# Side chains at the interface of a minibinder and a Plasmodium PIR protein

The target is a PIR superfamily protein from Plasmodium ovale wallikeri.

Target sequence: MPGESSQALEGSPQFNQCDKIIVSKTDEVKEVCKKYLKYLDNSYTIWNEVKNGYDICILMNYWIYATLTGIYGSEKTSDNIDIAFSNFQLVWDNLVIDSIKRQFYERCKPNYEMFRHKD

Starting binder sequence: RRFRAFLRQMIRDMMGDPAAIRAFMRFIIFVLRRYKRRRRRGDDDDDDRERLRDLLEIYRDLRRAFRRIPPDGDDEEFRELEREIARLFAELD

This is the structural model for those sequences.
């Protein structure tokens, strides 16, 4: 059946969206963005075969948070991480993807809410 | 299985980064807590148990590798996460 796989993700326009990020330590944060998109692209083929597809998204959000904590260090880390997550969400808003893959990418949109518990 | 192989490859790509190990540990805690809630409601099934067993097996492999590679592994956060995983696993058995 044509059209079910690669049409929206041909080439790498989603990776180019990560290059638009401008934040503190922007080169390192861009790499986090690109790595995450790479893992999502690699995981799509497994998503419908594994009932825990959203669990993968949660693991990736923990990974993003932990990596950003390492990038930003000690002071004002929570503010910088919040801004980085907001920038990742802008990247997701501008992705051009196949409607089938869009549902998976929307489920895995970076979400800072699970980390806001400390004040 | 394909889920286990995928997870191993993803974590291998991040191997050597203490943040990745801690992120995976927090993910295991999330899965254990969700499974515990489902079990209380009678909503758990054999697929949930099998996936949990797979995750714990991968965690044990990574923990062995991490202890050989990391600098001096006396991270209190890491130890607390280990204790929580052990506590949750014991409660589900």
């Amino acid at each position: 059946m044509p059209g079910e796989s690669s049409q929206a993700l041909e080439g790498s326009p989603q990776f180019n969206q990560c290059d638009k990020i401008i934040v503190s330590k922007t080169d390192e944060v861009k790499e986090v963005c690109k790595k995450y998109l790479k893992y999502l692209d690699n995981s799509y083929t497994i998503w419908n075969e594994v009932k825990n597809g959203y669990d993968i998204c949660i693991l990736m959000n923990y990974w993003i948070y932990a990596t950003l904590t390492g990038i930003y260090g000690s002071e004002k880390t929570s503010d910088n991480i919040d801004i980085a997550f907001s920038n990742f969400q802008l990247v997701w808003d501008n992705l051009v993807i196949d409607s089938i893959k869009r549902q998976f990418y929307e489920r895995c949109k970076p979400n800072y809410e699970m980390f806001r518990h400390k004040d | 299985r394909r889920f286990r192989a995928f997870l191993r490859q993803m974590i291998r790509d991040m191997m050597g980064d203490p943040a990745a190990i801690r992120a995976f540990m927090r993910f295991i805690i999330f899965v254990l807590r969700r499974y515990k809630r489902r079990r209380r409601r009678g909503d758990d099934d054999d697929d949930d148990r099998e996936r949990l067993r797979d995750l714990l097996e991968i965690y044990r492999d990574l923990r062995r590798a991490f202890r050989r590679i990391p600098p001096d592994g006396d991270d209190e956060e890491f130890r607390e996460l280990e204790r929580e995983i052990a506590r949750l696993f014991a409660e589900l058995d």

Every structure and effect described here comes from a computed prediction of the interface, not from measurement.

## The aromatic core and its polar edge

The first variant pairs F6Y in the binder's helix 1 with F27H in helix 2, and the calculation disfavors it. In the starting design, Phe6 rests against the target's Ser43 and Ile46, and Phe27 against its Asp55 and Leu59. The variant has no reliably predicted placement, so its contacts cannot be read. Both mutations add polarity, which may suit these partly hydrophobic sites poorly, but their effects cannot be separated.

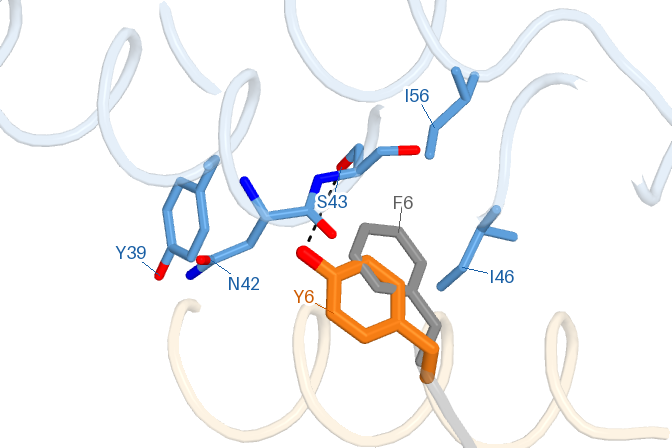
F6Y beside target Tyr39, Asn42, Ser43, Ile46 and Ile56, with the old side chain in gray, the new one in orange and target residues in blue. Only one of the repeated predictions is pictured each time, with dashes for its possible hydrogen bonds; some don't hold up in repeat predictions, and the text doesn't count them.

R51H, in helix 3, is strongly favored and becomes the working design. Arg51 lies against only the target's Asn52, whereas His51 touches both Asn52 and Asp55 and forms a hydrogen bond to Asp55. The compact ring probably presents its donor at a better distance than the long arginine can. Helix 1 also gains contacts, with binder Phe3, Phe6 and Ile11 reaching target Gly53, Asn42 and Leu59, respectively.

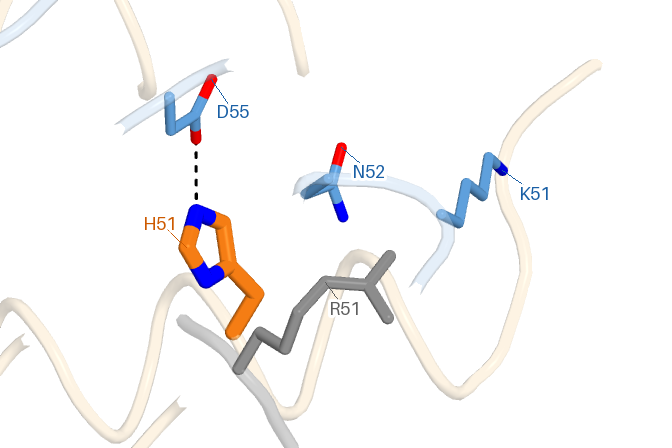
R51H with target Lys51, Asn52 and Asp55.

## Helix 1 and its target partners

Next come I11A in helix 1 and P70N in a loop. The calculation favors the pair, and both join His51 in the working design. Shortening Ile11 removes its contact with the target's Leu59, which binder Phe24 now touches, while position 70 has no consistent target partner before or after. The smaller residue may let the helices settle better around Leu59, though neither mutation is tested alone.

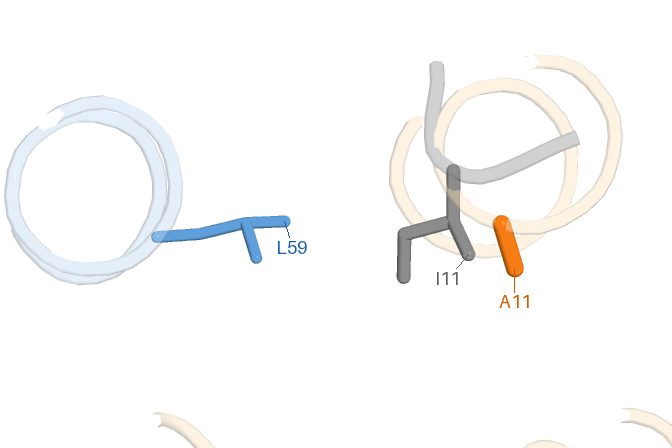
I11A with target Leu59.

D13E, in helix 1, is disfavored. Asp13 only grazes the target's Tyr39, while the longer glutamate forms a hydrogen bond to it and a salt bridge with target Lys35. Elsewhere, binder Asp45 stops packing against target Lys51. The local gains do not explain the result, and they show that extra polar contacts need not improve a design.

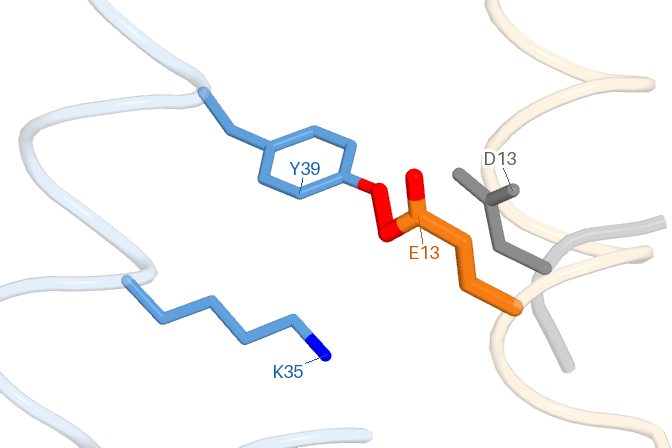
D13E with target Lys35 and Tyr39.

Combining R2A and M10I, both in helix 1, gives a variant that the calculation disfavors. Arg2 forms a salt bridge with the target's Glu49 and a hydrogen bond to Thr45, and it leans on Ile46. Alanine keeps only the Ile46 contact. Met10 reaches target Tyr39, Ile56, Leu59 and Met60, but the shorter, branched isoleucine reaches just Tyr39 and Leu59. Either loss could account for the outcome.

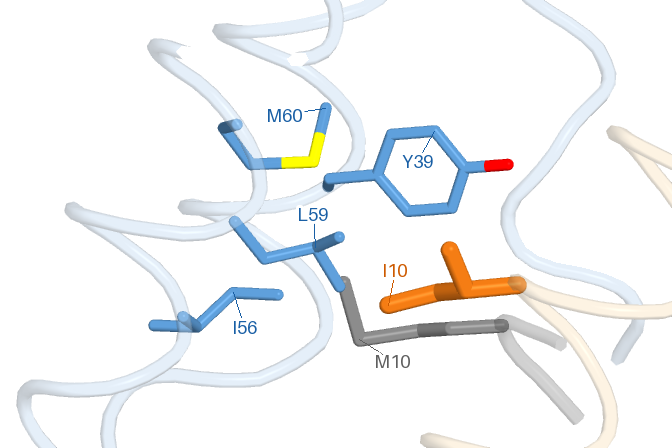
M10I with target Tyr39, Ile56, Leu59 and Met60.

## The central helices and the acidic loop

F6L in helix 1 with F27W in helix 2 is strongly disfavored. Leu6 retains the phenylalanine's contacts with target Tyr39, Ser43 and Ile56 but loses Ile46. Trp27 covers target Asp55, Ile58, Leu59 and Tyr62, as Phe27 does, and adds a hydrogen bond to the Asp55 backbone. Farther away, binder Asp45 and Asp48 no longer pack against target Lys51. A smaller side chain at one site and a bulkier one at the other may disturb how the helices sit.

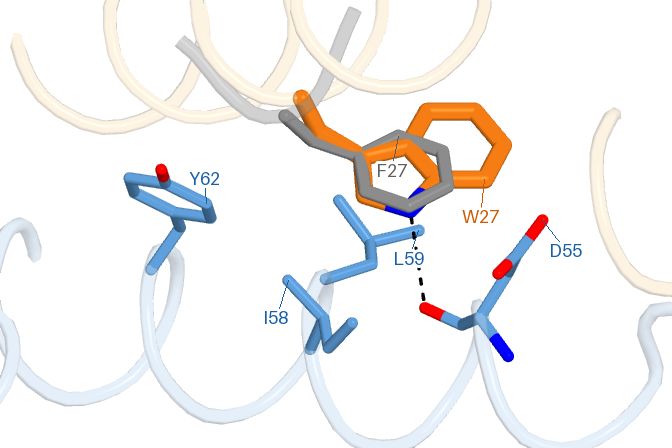
F27W with target Asp55, Ile58, Leu59 and Tyr62.

For D44L, in the acidic loop between helices 2 and 3, the calculation is strongly unfavorable. Neither residue makes a lasting contact with the target, yet nearby binder Asp45 and Asp48 both lose their packing against target Lys51. The effect is probably indirect: replacing a charged, water-loving residue with a hydrophobic one may reshape the loop or weaken its attraction to the lysine.

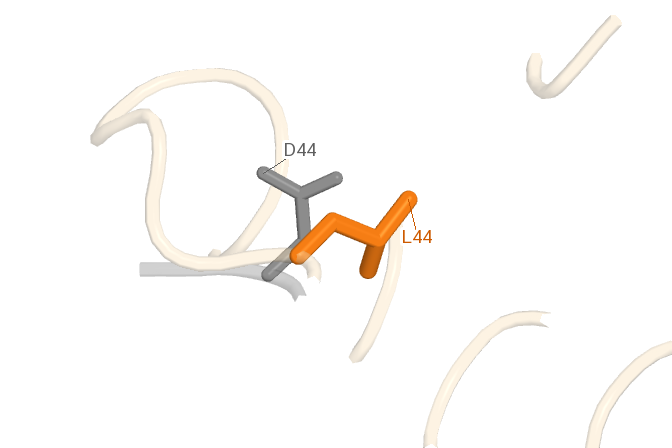
D44L, with the old binder laid onto the new pose and no target residue close enough to draw.

## The start of helix 1

R2A and D13E together are strongly disfavored. Ala2 again touches the target's Ile46 but loses the arginine's bonds to Thr45 and Glu49. This time Glu13 merely brushes target Trp63, so its earlier links to Lys35 and Tyr39 are not dependable. The pair fares worse than D13E alone, suggesting that removing Arg2 carries its own cost.

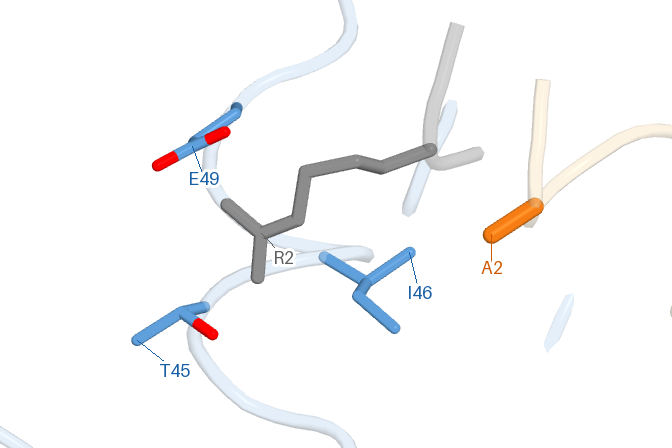
R2A with target Thr45, Ile46 and Glu49.

R2L changes that position alone, and the calculation strongly disfavors it. Leucine can form neither the salt bridge with target Glu49 nor the hydrogen bond to Thr45, and it only skims Ile46 and Glu49. Binder Asp48 also loses its packing against target Lys51. Arginine seems to suit this site because its long stem covers a hydrophobic residue while its charged tip reaches polar ones.

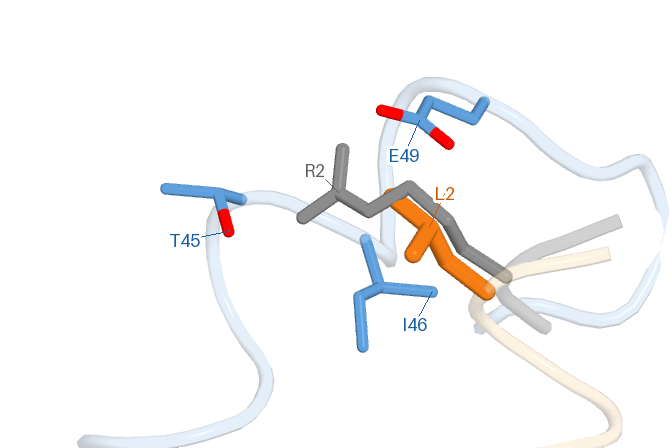
R2L with target Thr45, Ile46 and Glu49.

## Around the target's Asp55, Leu59 and Tyr62

A variant with F27W in helix 2 and H51N in helix 3 is strongly disfavored. Trp27 again keeps the phenylalanine's partners and bonds to the backbone of target Asp55. Asn51, however, loses the histidine's hydrogen bond to Asp55 and hardly reaches target Asn52. Helix 1 contacts also rearrange, with binder Phe6 trading target Tyr39 for Met60. The lost histidine is a plausible cause, but Trp27 appears in another poor variant and may contribute.

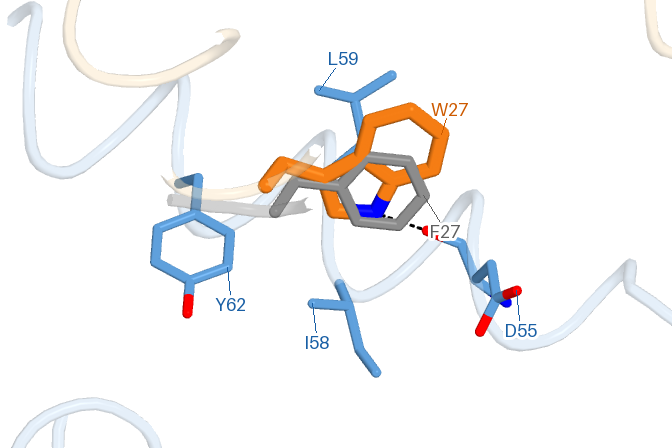
F27W, here paired with H51N, beside target Asp55, Ile58, Leu59 and Tyr62.

The calculation strongly disfavors M14P, in helix 1. Met14 lies against the target's Leu59 and Trp63, a good setting for a flexible hydrophobic chain. With proline, the complex cannot be modelled with confidence. Proline has little reach and lacks the backbone NH used in helical hydrogen bonding, so it may compromise both the contact and the helix.

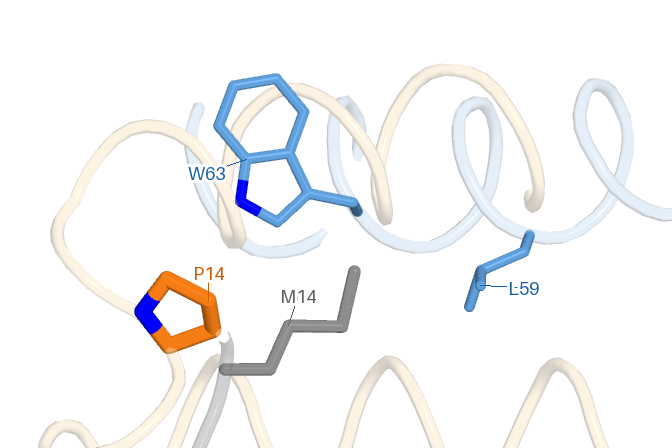
M14P with target Leu59 and Trp63, the variant laid onto the earlier design's pose.

R26K, in helix 2, leaves the calculation essentially unchanged, and the working design keeps arginine. Both side chains rest on the target's Tyr62, which suggests that either long, basic residue serves. Binder Arg2 loses its hydrogen bond to target Thr45 at no evident cost, so that bond alone is unlikely to explain the value of Arg2.

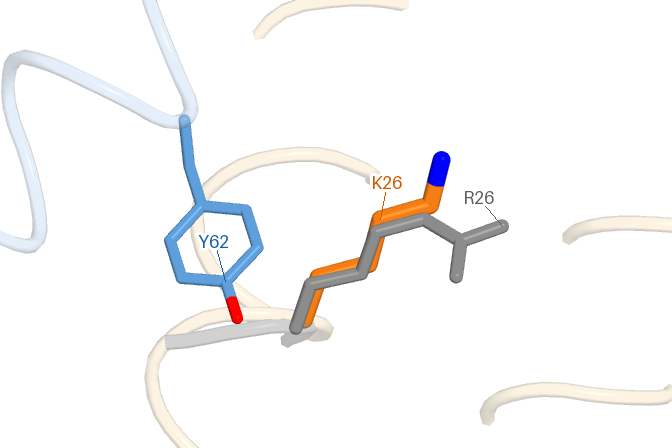
R26K with target Tyr62.

## The target's Lys51 loop

D48T, in helix 3, is disfavored by the calculation. Asp48 packs against the target's Lys51, forms a salt bridge with it and makes a hydrogen bond to Asn52. Neutral threonine only grazes these two residues, and binder Asp45 loses its packing against Lys51 too. A carboxylate appears useful here because it can engage the lysine and the asparagine together.

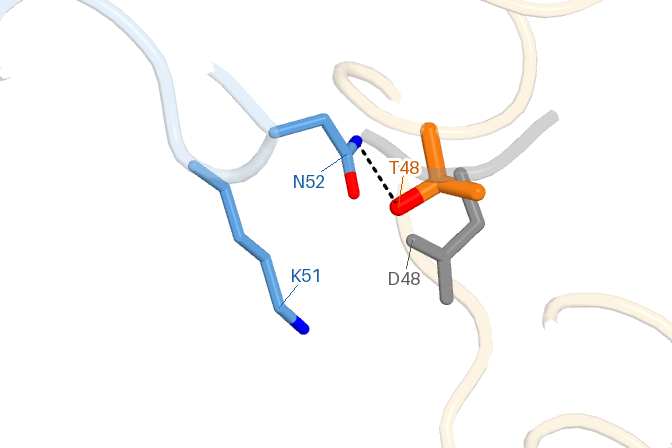
D48T with target Lys51 and Asn52.

## The packing faces of helices 1 and 2

R2K in helix 1 accompanied by F27L in helix 2 is strongly disfavored. No trustworthy arrangement emerges to compare with the Arg2 contacts around target Glu49 or the Phe27 contacts around target Leu59. Lysine keeps the charge but has fewer hydrogen-bond donors, and leucine stays hydrophobic but lacks the broad ring. At least one of these seemingly conservative mutations, or their combination, is poorly tolerated.

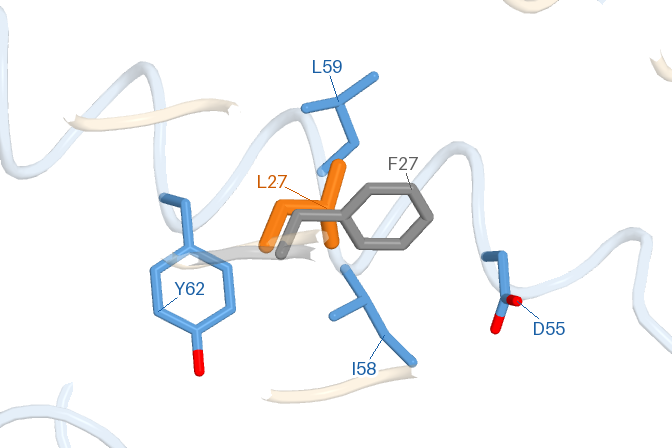
F27L with target Asp55, Ile58, Leu59 and Tyr62, the variant laid onto the earlier design's pose.

With M10I in helix 1 and D54N in helix 3, the calculation shows no real preference, and neither is kept. Ile10 again gives up target Ile56 and Met60 while holding Tyr39 and Leu59. Position 54 has no regular target contact in either form. Binder Asp48 loses its packing against target Lys51, so that loss is not always costly. Unless D54N compensates, isoleucine is acceptable at position 10, which points to R2A as the likelier problem in their earlier pairing.

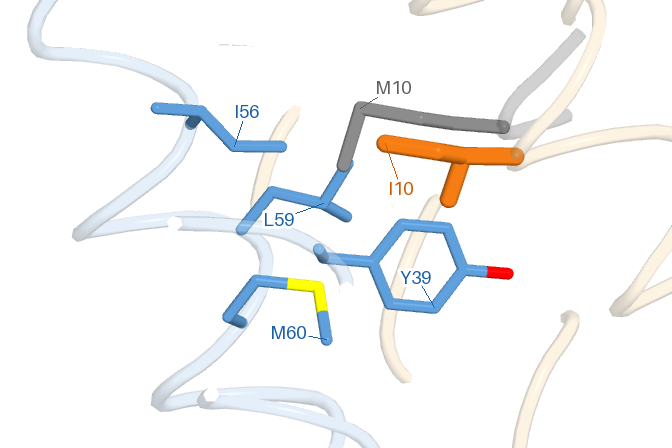
M10I, here paired with D54N, beside target Tyr39, Ile56, Leu59 and Met60.

A23F, in helix 2, is strongly disfavored by the calculation. Ala23 sits against the target's Tyr62, whereas Phe23 meets Tyr65 and the binder shifts position. Binder Met10 gains target Trp63, but Arg2 loses its bonds to target Thr45 and Glu49, and Phe3 loses target Gly53. The ring probably cannot fit where alanine does, and making room disturbs distant contacts.

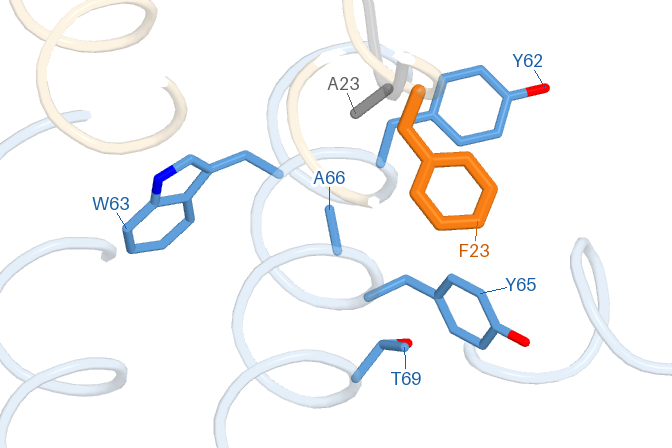
A23F with target Tyr62, Trp63, Tyr65, Ala66 and Thr69.

When F3I in helix 1 joins F27Y in helix 2, the result is strongly disfavored. Phe3 spans target Val50, Asn52, Gly53 and Ile56, while Ile3 touches only Ile46. Tyr27 gains a hydrogen bond to target Asp55 and stays on Leu59, but leaves Ile58 and Tyr62. Binder Arg34 also loses its hydrogen bond to target Asn52. The new bond apparently fails to offset these losses, though the cost cannot be divided between the mutations.

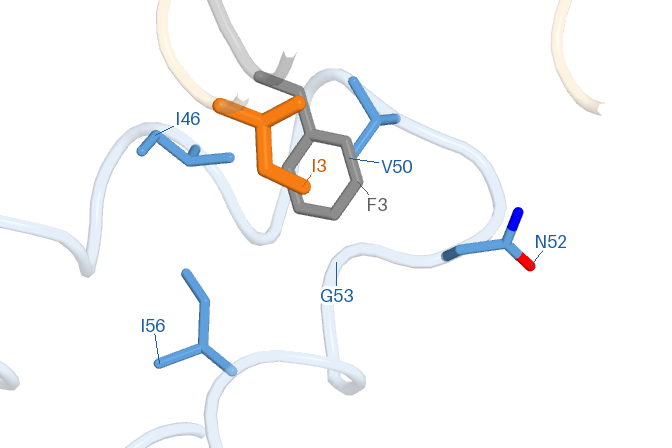
F3I with target Ile46, Val50, Asn52, Gly53 and Ile56.

A23P, in helix 2, is disfavored, though less than phenylalanine at this position. Pro23 keeps the alanine's contact with target Tyr62 and adds Trp63 and Ala66. Meanwhile, binder Arg2 loses its bond to target Thr45, and Asp45 and Asp48 stop packing against target Lys51. Proline may fit the space while straining the helix, whereas alanine is both small and well suited to a helical backbone.

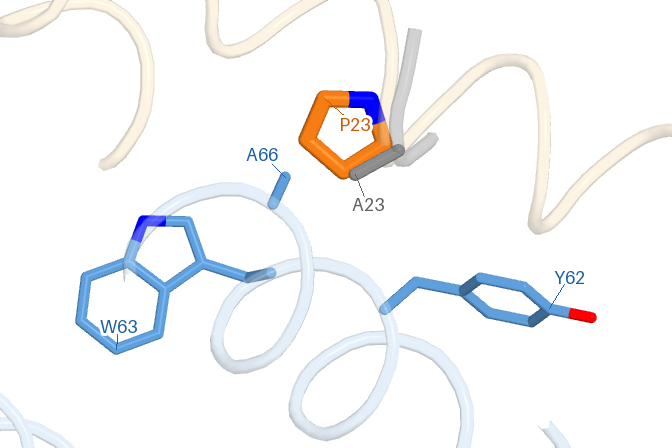
A23P with target Tyr62, Trp63 and Ala66.

## What the target asks of a binder

The best design overall carries R51H, I11A and P70N. The calculation strongly favors it over the start and predicts its interface with confidence.

Final binder sequence: RRFRAFLRQMARDMMGDPAAIRAFMRFIIFVLRRYKRRRRRGDDDDDDREHLRDLLEIYRDLRRAFRRINPDGDDEEFRELEREIARLFAELD

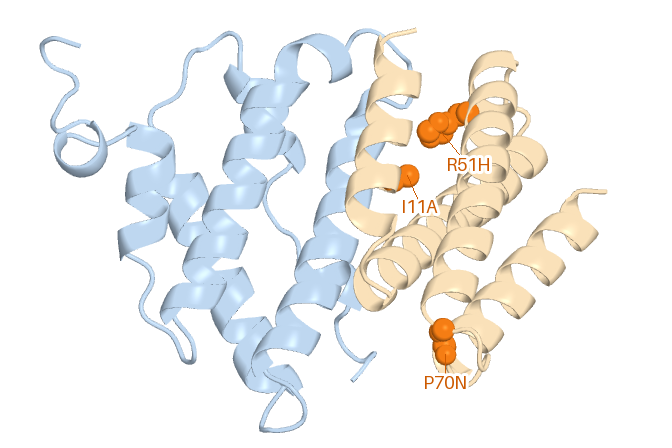
The whole final complex, with the target in pale blue, the binder in pale orange and side chains that differ from the start as orange spheres.

The predictions favor hydrophobic coverage of the target's Tyr39, Ile46, Ile56, Ile58, Leu59, Tyr62 and Trp63. Binder Phe3, Phe6, Met10, Met14, Phe24, Phe27 and Phe30 supply most of it. Phenylalanine is the safest choice at 3, 6 and 27, although every alternative there comes with a second mutation. Position 23 does best with alanine, while 10 appears to accept isoleucine and 26 accepts lysine.

Around that surface, the predictions favor well-placed polar groups. Binder Arg2 pairs with target Glu49, His51 and Arg34 engage target Asp55 and Asn52, and Asp45 and Asp48 meet target Lys51. Histidine at 51 is the clearest single gain, and Asp44 is worth keeping even without a direct contact.

The predictions argue against proline at helical positions 14 and 23, bulk at 23, and uncharged replacements for Arg2, Asp44 or Asp48. They also give little reason to pursue an extra hydrogen bond for its own sake, since the variants that gain one at 13 or 27 are all disfavored.